# Tuning an antibody interface on a Gfo/Idh/MocA family protein

The target is a Gfo/Idh/MocA family protein from Alphaproteobacteria, possibly a single domain of it.

Target sequence: MTTWGLIGASTIAAEHMIGAFRSNGGQITSVLSADAERAERYAEAHGITRGMTSLEEMLADPGLDAVYISTTNEKHFAQAMAAIAAGKHVLCEKPLATTIGDA

Starting Fv, with the heavy (HC) and light (LC) chains each numbered sequentially: VH: QVQLVQSGAEVKKPGASVKLSCKASGFTSILEFISWVRQAPGQGLEWMGEINPKLGDTNYAQKFQGRVTITADTSTSTAYMELSSLRSEDTAVYYCAREEVVVTEGDRIIIMNLMTSWGQGTLVTVSS VL: DIQMTQSPSSLSASVGDKVTITCHASQGIFNFLAWYQQKPGKAPKPLIYAASNLQSGVPSRFSGGGSGADYTLTISSLQPEDFATYYCQQSLKRSRTFGQGTKVEIK

All structures here are modeled, and the effects on binding are estimates that no experiment has tested.

## CDR-L1 and CDR-H2 beside the target's helices

If LC G28Q is made, binding is predicted to be far poorer than for the starting design, our first baseline. The CDR-L1 glycine only grazes target N24, and with glutamine there the complex cannot be modeled reliably. Glycine allows backbone shapes that other residues resist, so it may matter to the loop despite having so little contact.

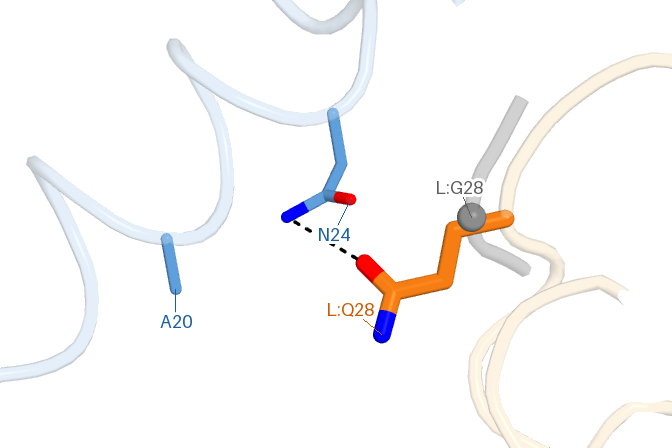
LC G28Q near target A20 and N24, with the old side chain in gray, the new one in orange and target residues in blue. Dashes in these pictures mark polar contacts in a single prediction; the text counts only contacts that most of the models share.

For HC N52R+L55I+T104L, the prediction is that binding is sharply down. In CDR-H2, HC R52 keeps the asparagine's hydrogen bond to the backbone of target A85, but HC I55 loses the leucine's contact with that alanine. HC I30 and F33 also leave A85, and HC L31 leaves target M81. HC position 104 in CDR-H3 has no lasting contact either way. Looser packing along this helix may outweigh new CDR-H3 contacts at target K94 and P95.

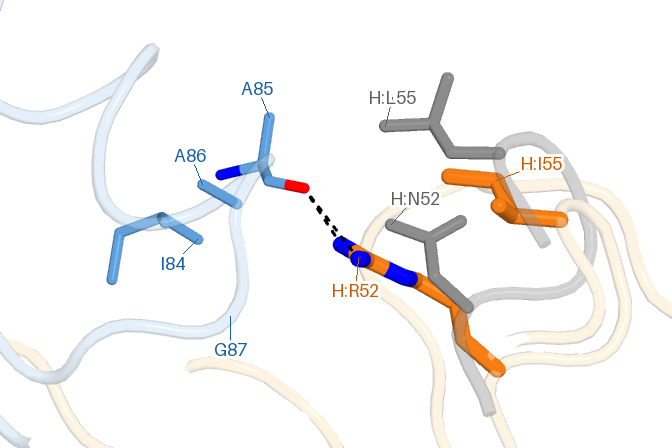
HC N52R and L55I beside target I84, A85, A86 and G87.

Computed against the baseline, HC N52L+V103I is strongly negative for binding. No reliable pose emerges. Leucine's side chain cannot make the hydrogen bond from HC N52 to target A85, whereas HC V103 in CDR-H3 had no stable contact to lose. That points toward position 52, without proving it responsible.

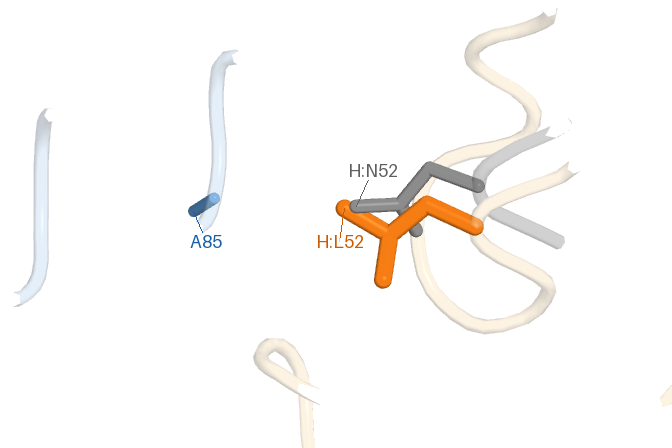
HC N52L next to target A85.

## CDR-H3 at the K94 loop

Given HC D107T, the candidate is expected to roughly equal the baseline in binding. Both residues form a backbone-to-backbone hydrogen bond with target K94. Such a bond does not require a particular side chain, which probably explains why the negative charge can go. The baseline stays.

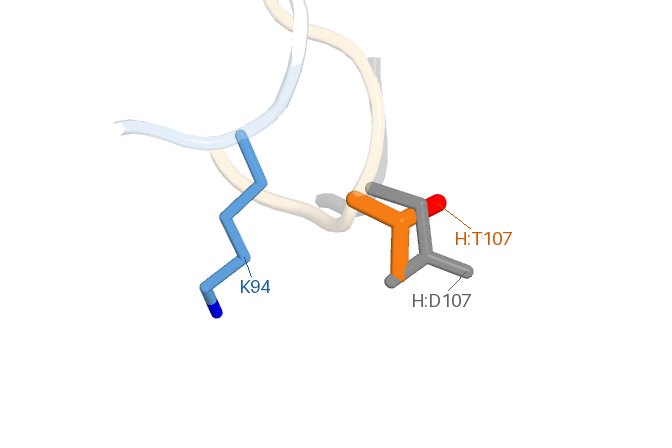
HC D107T beside target K94.

With HC T104S+G106M+I110S, binding is likely to be comparable. HC M106 takes over the backbone hydrogen bond to target K94 from HC D107. HC S104 stays clear of the target, and HC S110, like the isoleucine, only skims target V90 and L91. One bond seems to have been traded for another, and nothing is carried forward.

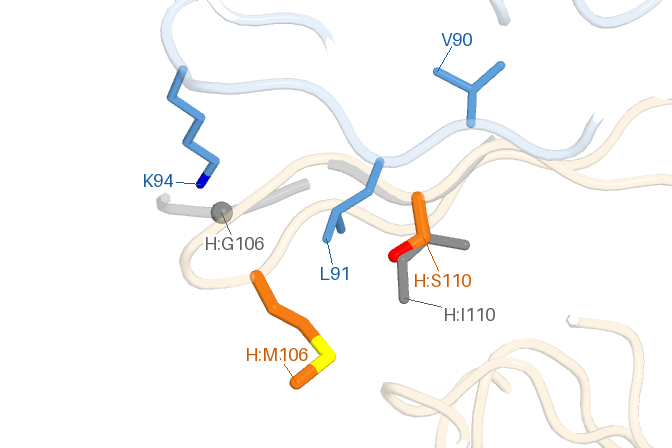
HC I110S and G106M with target V90, L91 and K94.

## The target's strands and adjoining loops

The computed call for HC L55K+LC K93Q is that binding is up. HC K55 still rests against target A85, plausibly using its hydrocarbon stem as leucine used its side chain. In CDR-L3, LC Q93 exchanges the lysine's hydrogen bond to the target M1 backbone for one to target T2, while staying against T2 and D65. A neutral amide may suit this polar spot, though either substitution could supply the gain. The pair becomes the baseline.

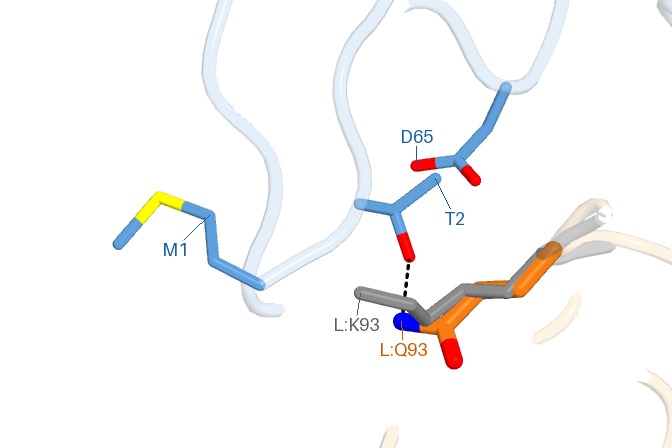
LC K93Q among target M1, T2 and D65.

Relative to this baseline, HC D107S+LC F32P is computed to be very unfavorable for binding. HC S107 preserves the backbone bond to target K94. In CDR-L1, however, LC F32 spans target H89, V90 and L91, and proline reaches only H89. LC S91 also loses its hydrogen bond to H89, and LC R94 shifts from target G87 toward P62 and L64. Since HC position 107 tolerated threonine, losing the aromatic ring is the likelier cause.

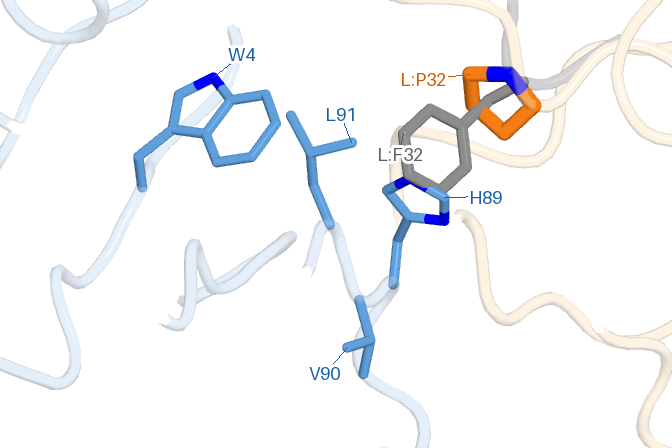
LC F32P with target W4, H89, V90 and L91.

Given HC I109W+LC G28A, predicted binding falls far short of the baseline. In CDR-H3, tryptophan keeps the backbone pairing with target C92 but loses the isoleucine's packing there. LC A28 gains contact with target N24, while LC R94 loses its packing against target G87. An oversized ring, the loss of glycine, or both could be responsible.

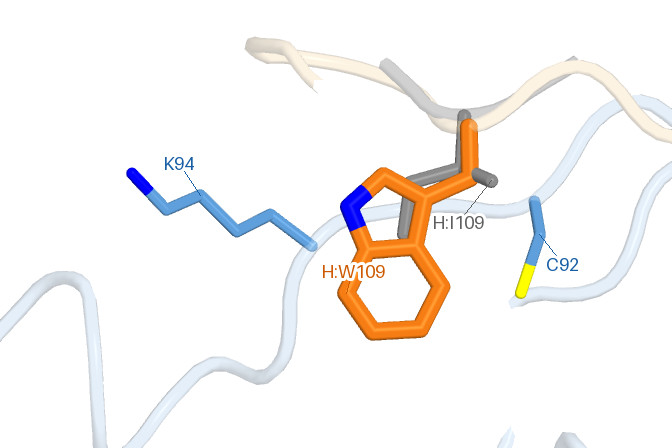
HC I109W beside target C92 and K94.

If HC F33Y is made, binding is likely to be poorer. This CDR-H1 phenylalanine lies against target A85 and G87. Tyrosine hydrogen-bonds to the backbone of both but gives up the packing against A85. Extra hydrogen bonds need not help: a hydroxyl must shed water to form them, and here it may also displace the ring.

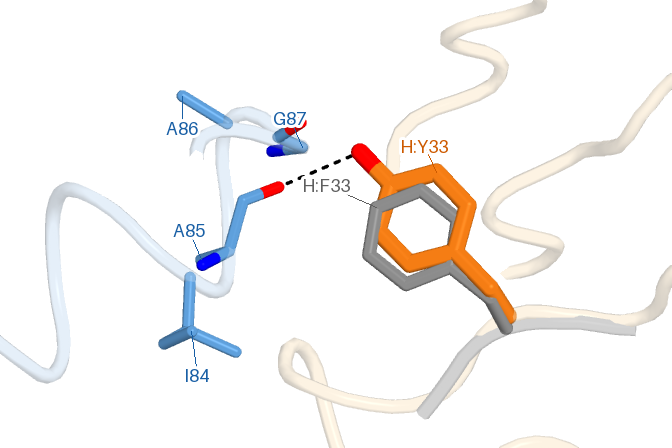
HC F33Y near target I84, A85, A86 and G87.

For HC L31F+LC F30L+LC R94L, modeled binding is steeply down. HC F31 in CDR-H1 keeps the leucine's contacts with target M81, I84 and A85, although HC I30 and I111 lose packing along that helix. LC L30 in CDR-L1 retains target W4 and F21 but no longer reaches M17, A20 or N24. LC L94 removes a positive charge near target K88 and keeps the backbone bond to D65, yet loses the hydrogen bond to G87. Reduced coverage of the largely hydrophobic patch is one plausible cause among several.

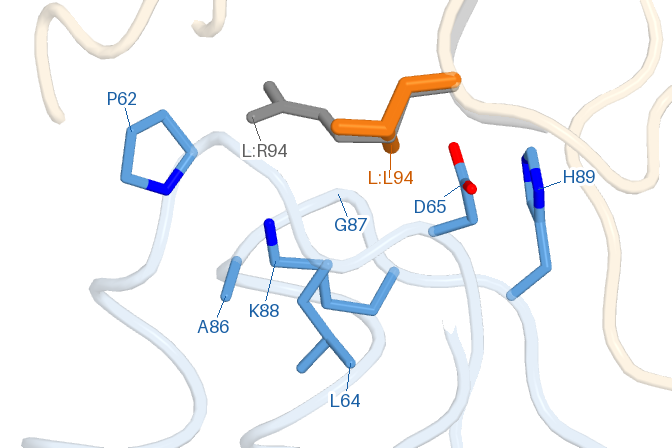
LC R94L with target D65, G87, K88 and their neighbors.

The computed effect of LC R96A is negative for binding. This CDR-L3 arginine leans against target H89, which alanine cannot reach. LC R94 also swings from target G87 toward P62 and L64, so the long side chain may help organize the loop as well as touch the target.

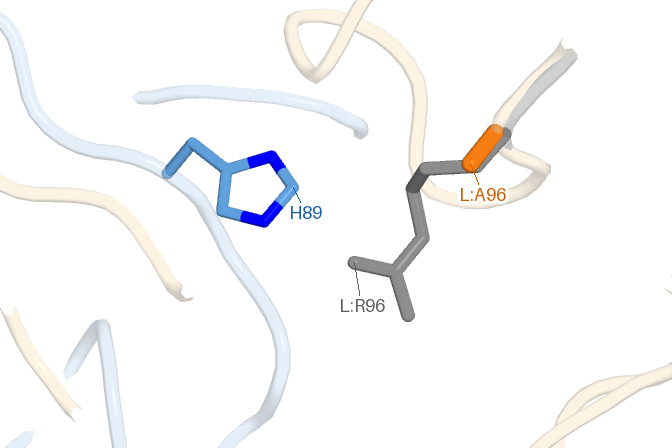
LC R96A near target H89.

Given LC F32V+Q93F+R94Y, the candidate is expected to bind much less well than the baseline. Its pose is too uncertain for new contacts to be read. The substitutions shrink the side chain covering target H89 through L91 and put aromatic rings where polar residues bonded to target T2 and G87. Their individual costs cannot be separated.

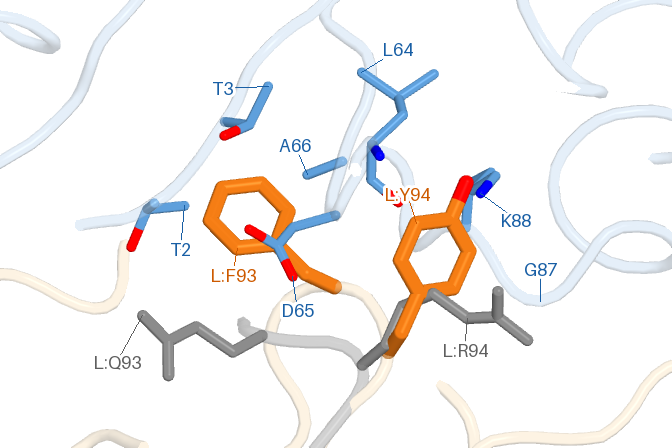
LC R94Y and Q93F, laid onto the baseline pose, near target T2, D65, G87 and K88.

## The heavy chain from the M81 helix to K94

With HC N113R, binding is predicted to be better. The CDR-H3 asparagine only brushes target I84 and H89. Arginine lies against I84 and hydrogen-bonds to the backbone of target G87, although LC R96 loses its packing against H89. A long stem with a hydrogen-bonding tip appears well suited to this junction of nonpolar surface and exposed backbone. The substitution joins the baseline.

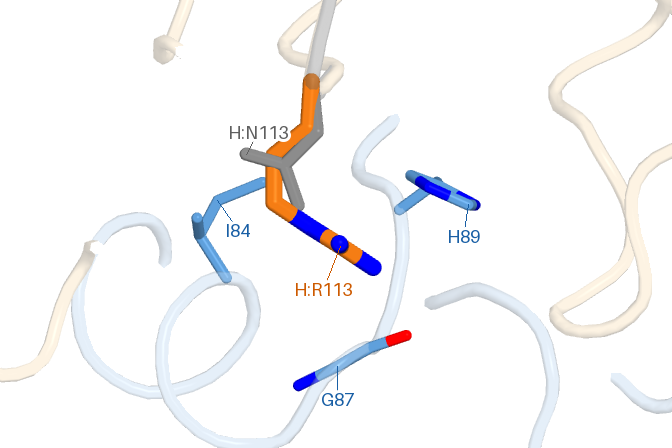
HC N113R with target I84, G87 and H89.

The prediction for HC V103I+D107E is that binding is flat. HC I103 makes no lasting target contact, and HC E107 keeps the backbone bond to target K94. The interface is essentially unchanged, and the baseline stands.

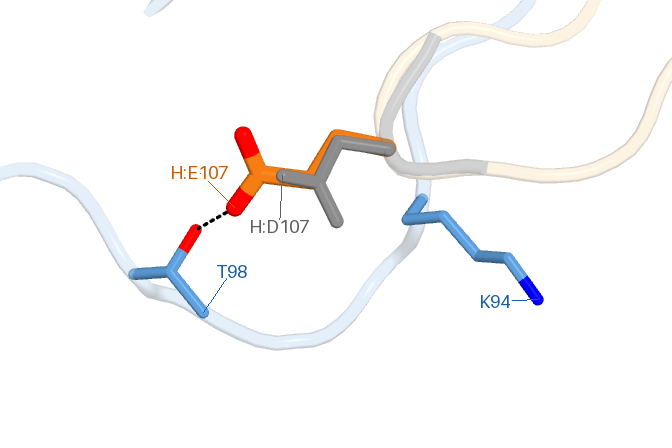
HC D107E near target K94 and T98.

Computed against the baseline, HC I30D+V103I+D107E is also about neutral for binding. In CDR-H1, aspartate reduces the isoleucine's packing against target A85 to a light touch. HC I103 just grazes target M81, and HC E107 again bonds to K94. The HC I30 contact therefore looks dispensable, though this candidate is not adopted.

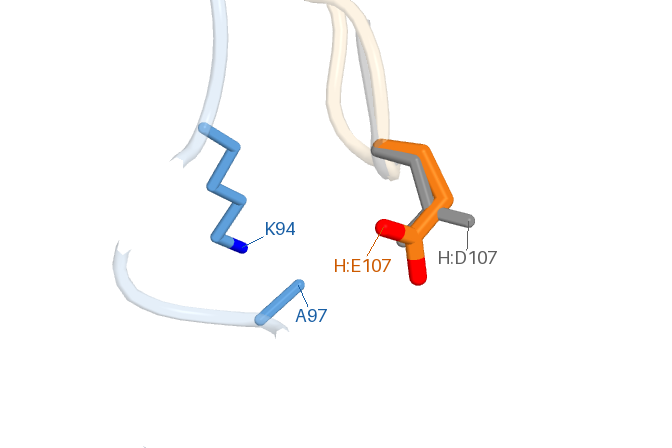
HC D107E near target K94 and A97.

Given HC I30V+G106H+I111S, expected binding falls well below the baseline. HC V30 has only slight contact with target A85, and HC H106, like glycine, only brushes target K94. In CDR-H3, HC S111 keeps the backbone pairing with target V90 and contact with I84, but loses M81. HC F33 and K55 also come away from A85. Since positions 30 and 106 have tolerated other changes, the main suspect is the small polar serine on a hydrophobic surface.

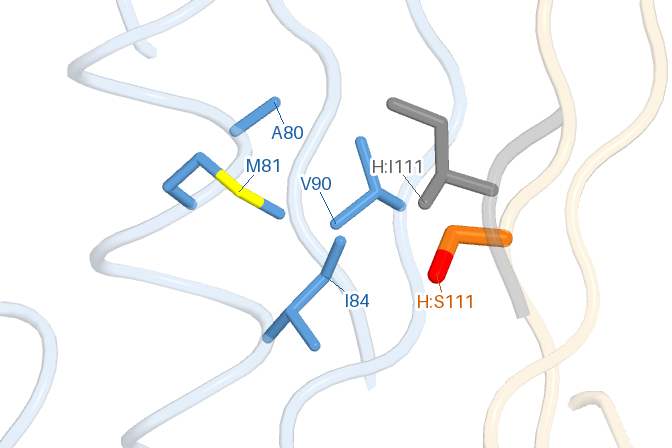
HC I111S among target A80, M81, I84 and V90.

## The edges of the interface

If LC G28E+R96I is made, binding is likely to be weaker. Glutamate, like glycine, only grazes target N24, but the neighboring LC F30 loses its contact with that residue. LC I96 gives up the arginine's remaining light touch on target H89. Each position has already shown a predicted loss when substituted alone, so both may contribute.

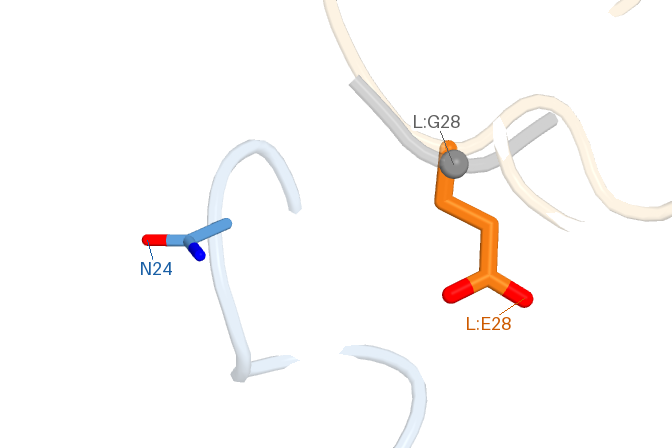
LC G28E beside target N24.

For HC I30T+T104A+D107E, the computed call is that binding is up. HC T30 only skims target A85, and HC A104, like threonine, has no stable contact. The backbone bond to target K94 passes from HC position 107 to G106, while HC I109 gains contact with target P95 and HC I111 loses M81. CDR-H3 may sit more favorably, but similar shifts appeared in candidates that did not improve, so the contacts do not clearly explain the gain. All three substitutions are kept.

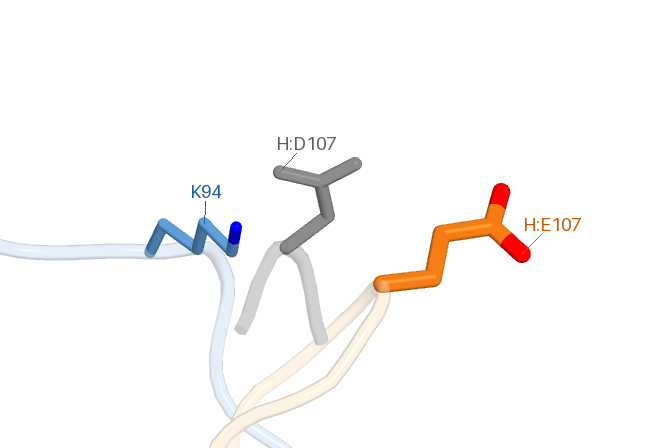
HC D107E beside target K94.

## What the target asks of a binder

The best design combines HC I30T+L55K+T104A+D107E+N113R with LC K93Q. It is predicted to bind far better than the starting antibody, and its interface is modeled with confidence.

Final sequence: VH: QVQLVQSGAEVKKPGASVKLSCKASGFTSTLEFISWVRQAPGQGLEWMGEINPKKGDTNYAQKFQGRVTITADTSTSTAYMELSSLRSEDTAVYYCAREEVVVAEGERIIIMRLMTSWGQGTLVTVSS VL: DIQMTQSPSSLSASVGDKVTITCHASQGIFNFLAWYQQKPGKAPKPLIYAASNLQSGVPSRFSGGGSGADYTLTISSLQPEDFATYYCQQSLQRSRTFGQGTKVEIK

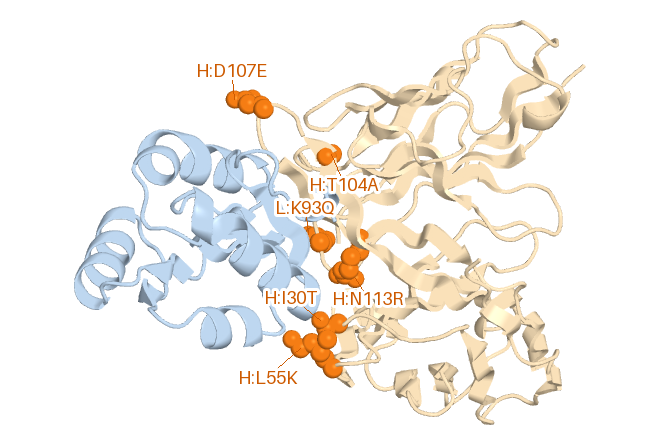
The whole final complex, with the target in pale blue, the binder in pale orange and side chains that differ from the start as orange spheres.

The predictions favor a CDR-H3 that pairs its backbone with target V90 and C92, with branched hydrophobic side chains at HC I109 and I111. HC R108 keeps a salt bridge to target E93 throughout the successive baselines, though it was never substituted. Around target M81 through G87, the favored arrangement is nonpolar packing from HC L31 and F33, a small hydrogen-bonding side chain at HC N52, and the reach of HC R113. Only that arginine improved predicted binding as a lone substitution.

On the light chain, the models favor aromatic rings at LC F30, against target W4 and F21, and at LC F32, across target H89 through L91. They also favor polar LC Q93 and R94 near target T2, D65 and G87. Much of this evidence comes from combined substitutions, so individual preferences remain tentative.

HC positions 30, 104 and 107 appear to leave room for variation. The predictions argue against replacing LC G28, shortening LC R96, adding a hydroxyl to HC F33, or shrinking the hydrophobic side chains that cover the target's central strand and helices.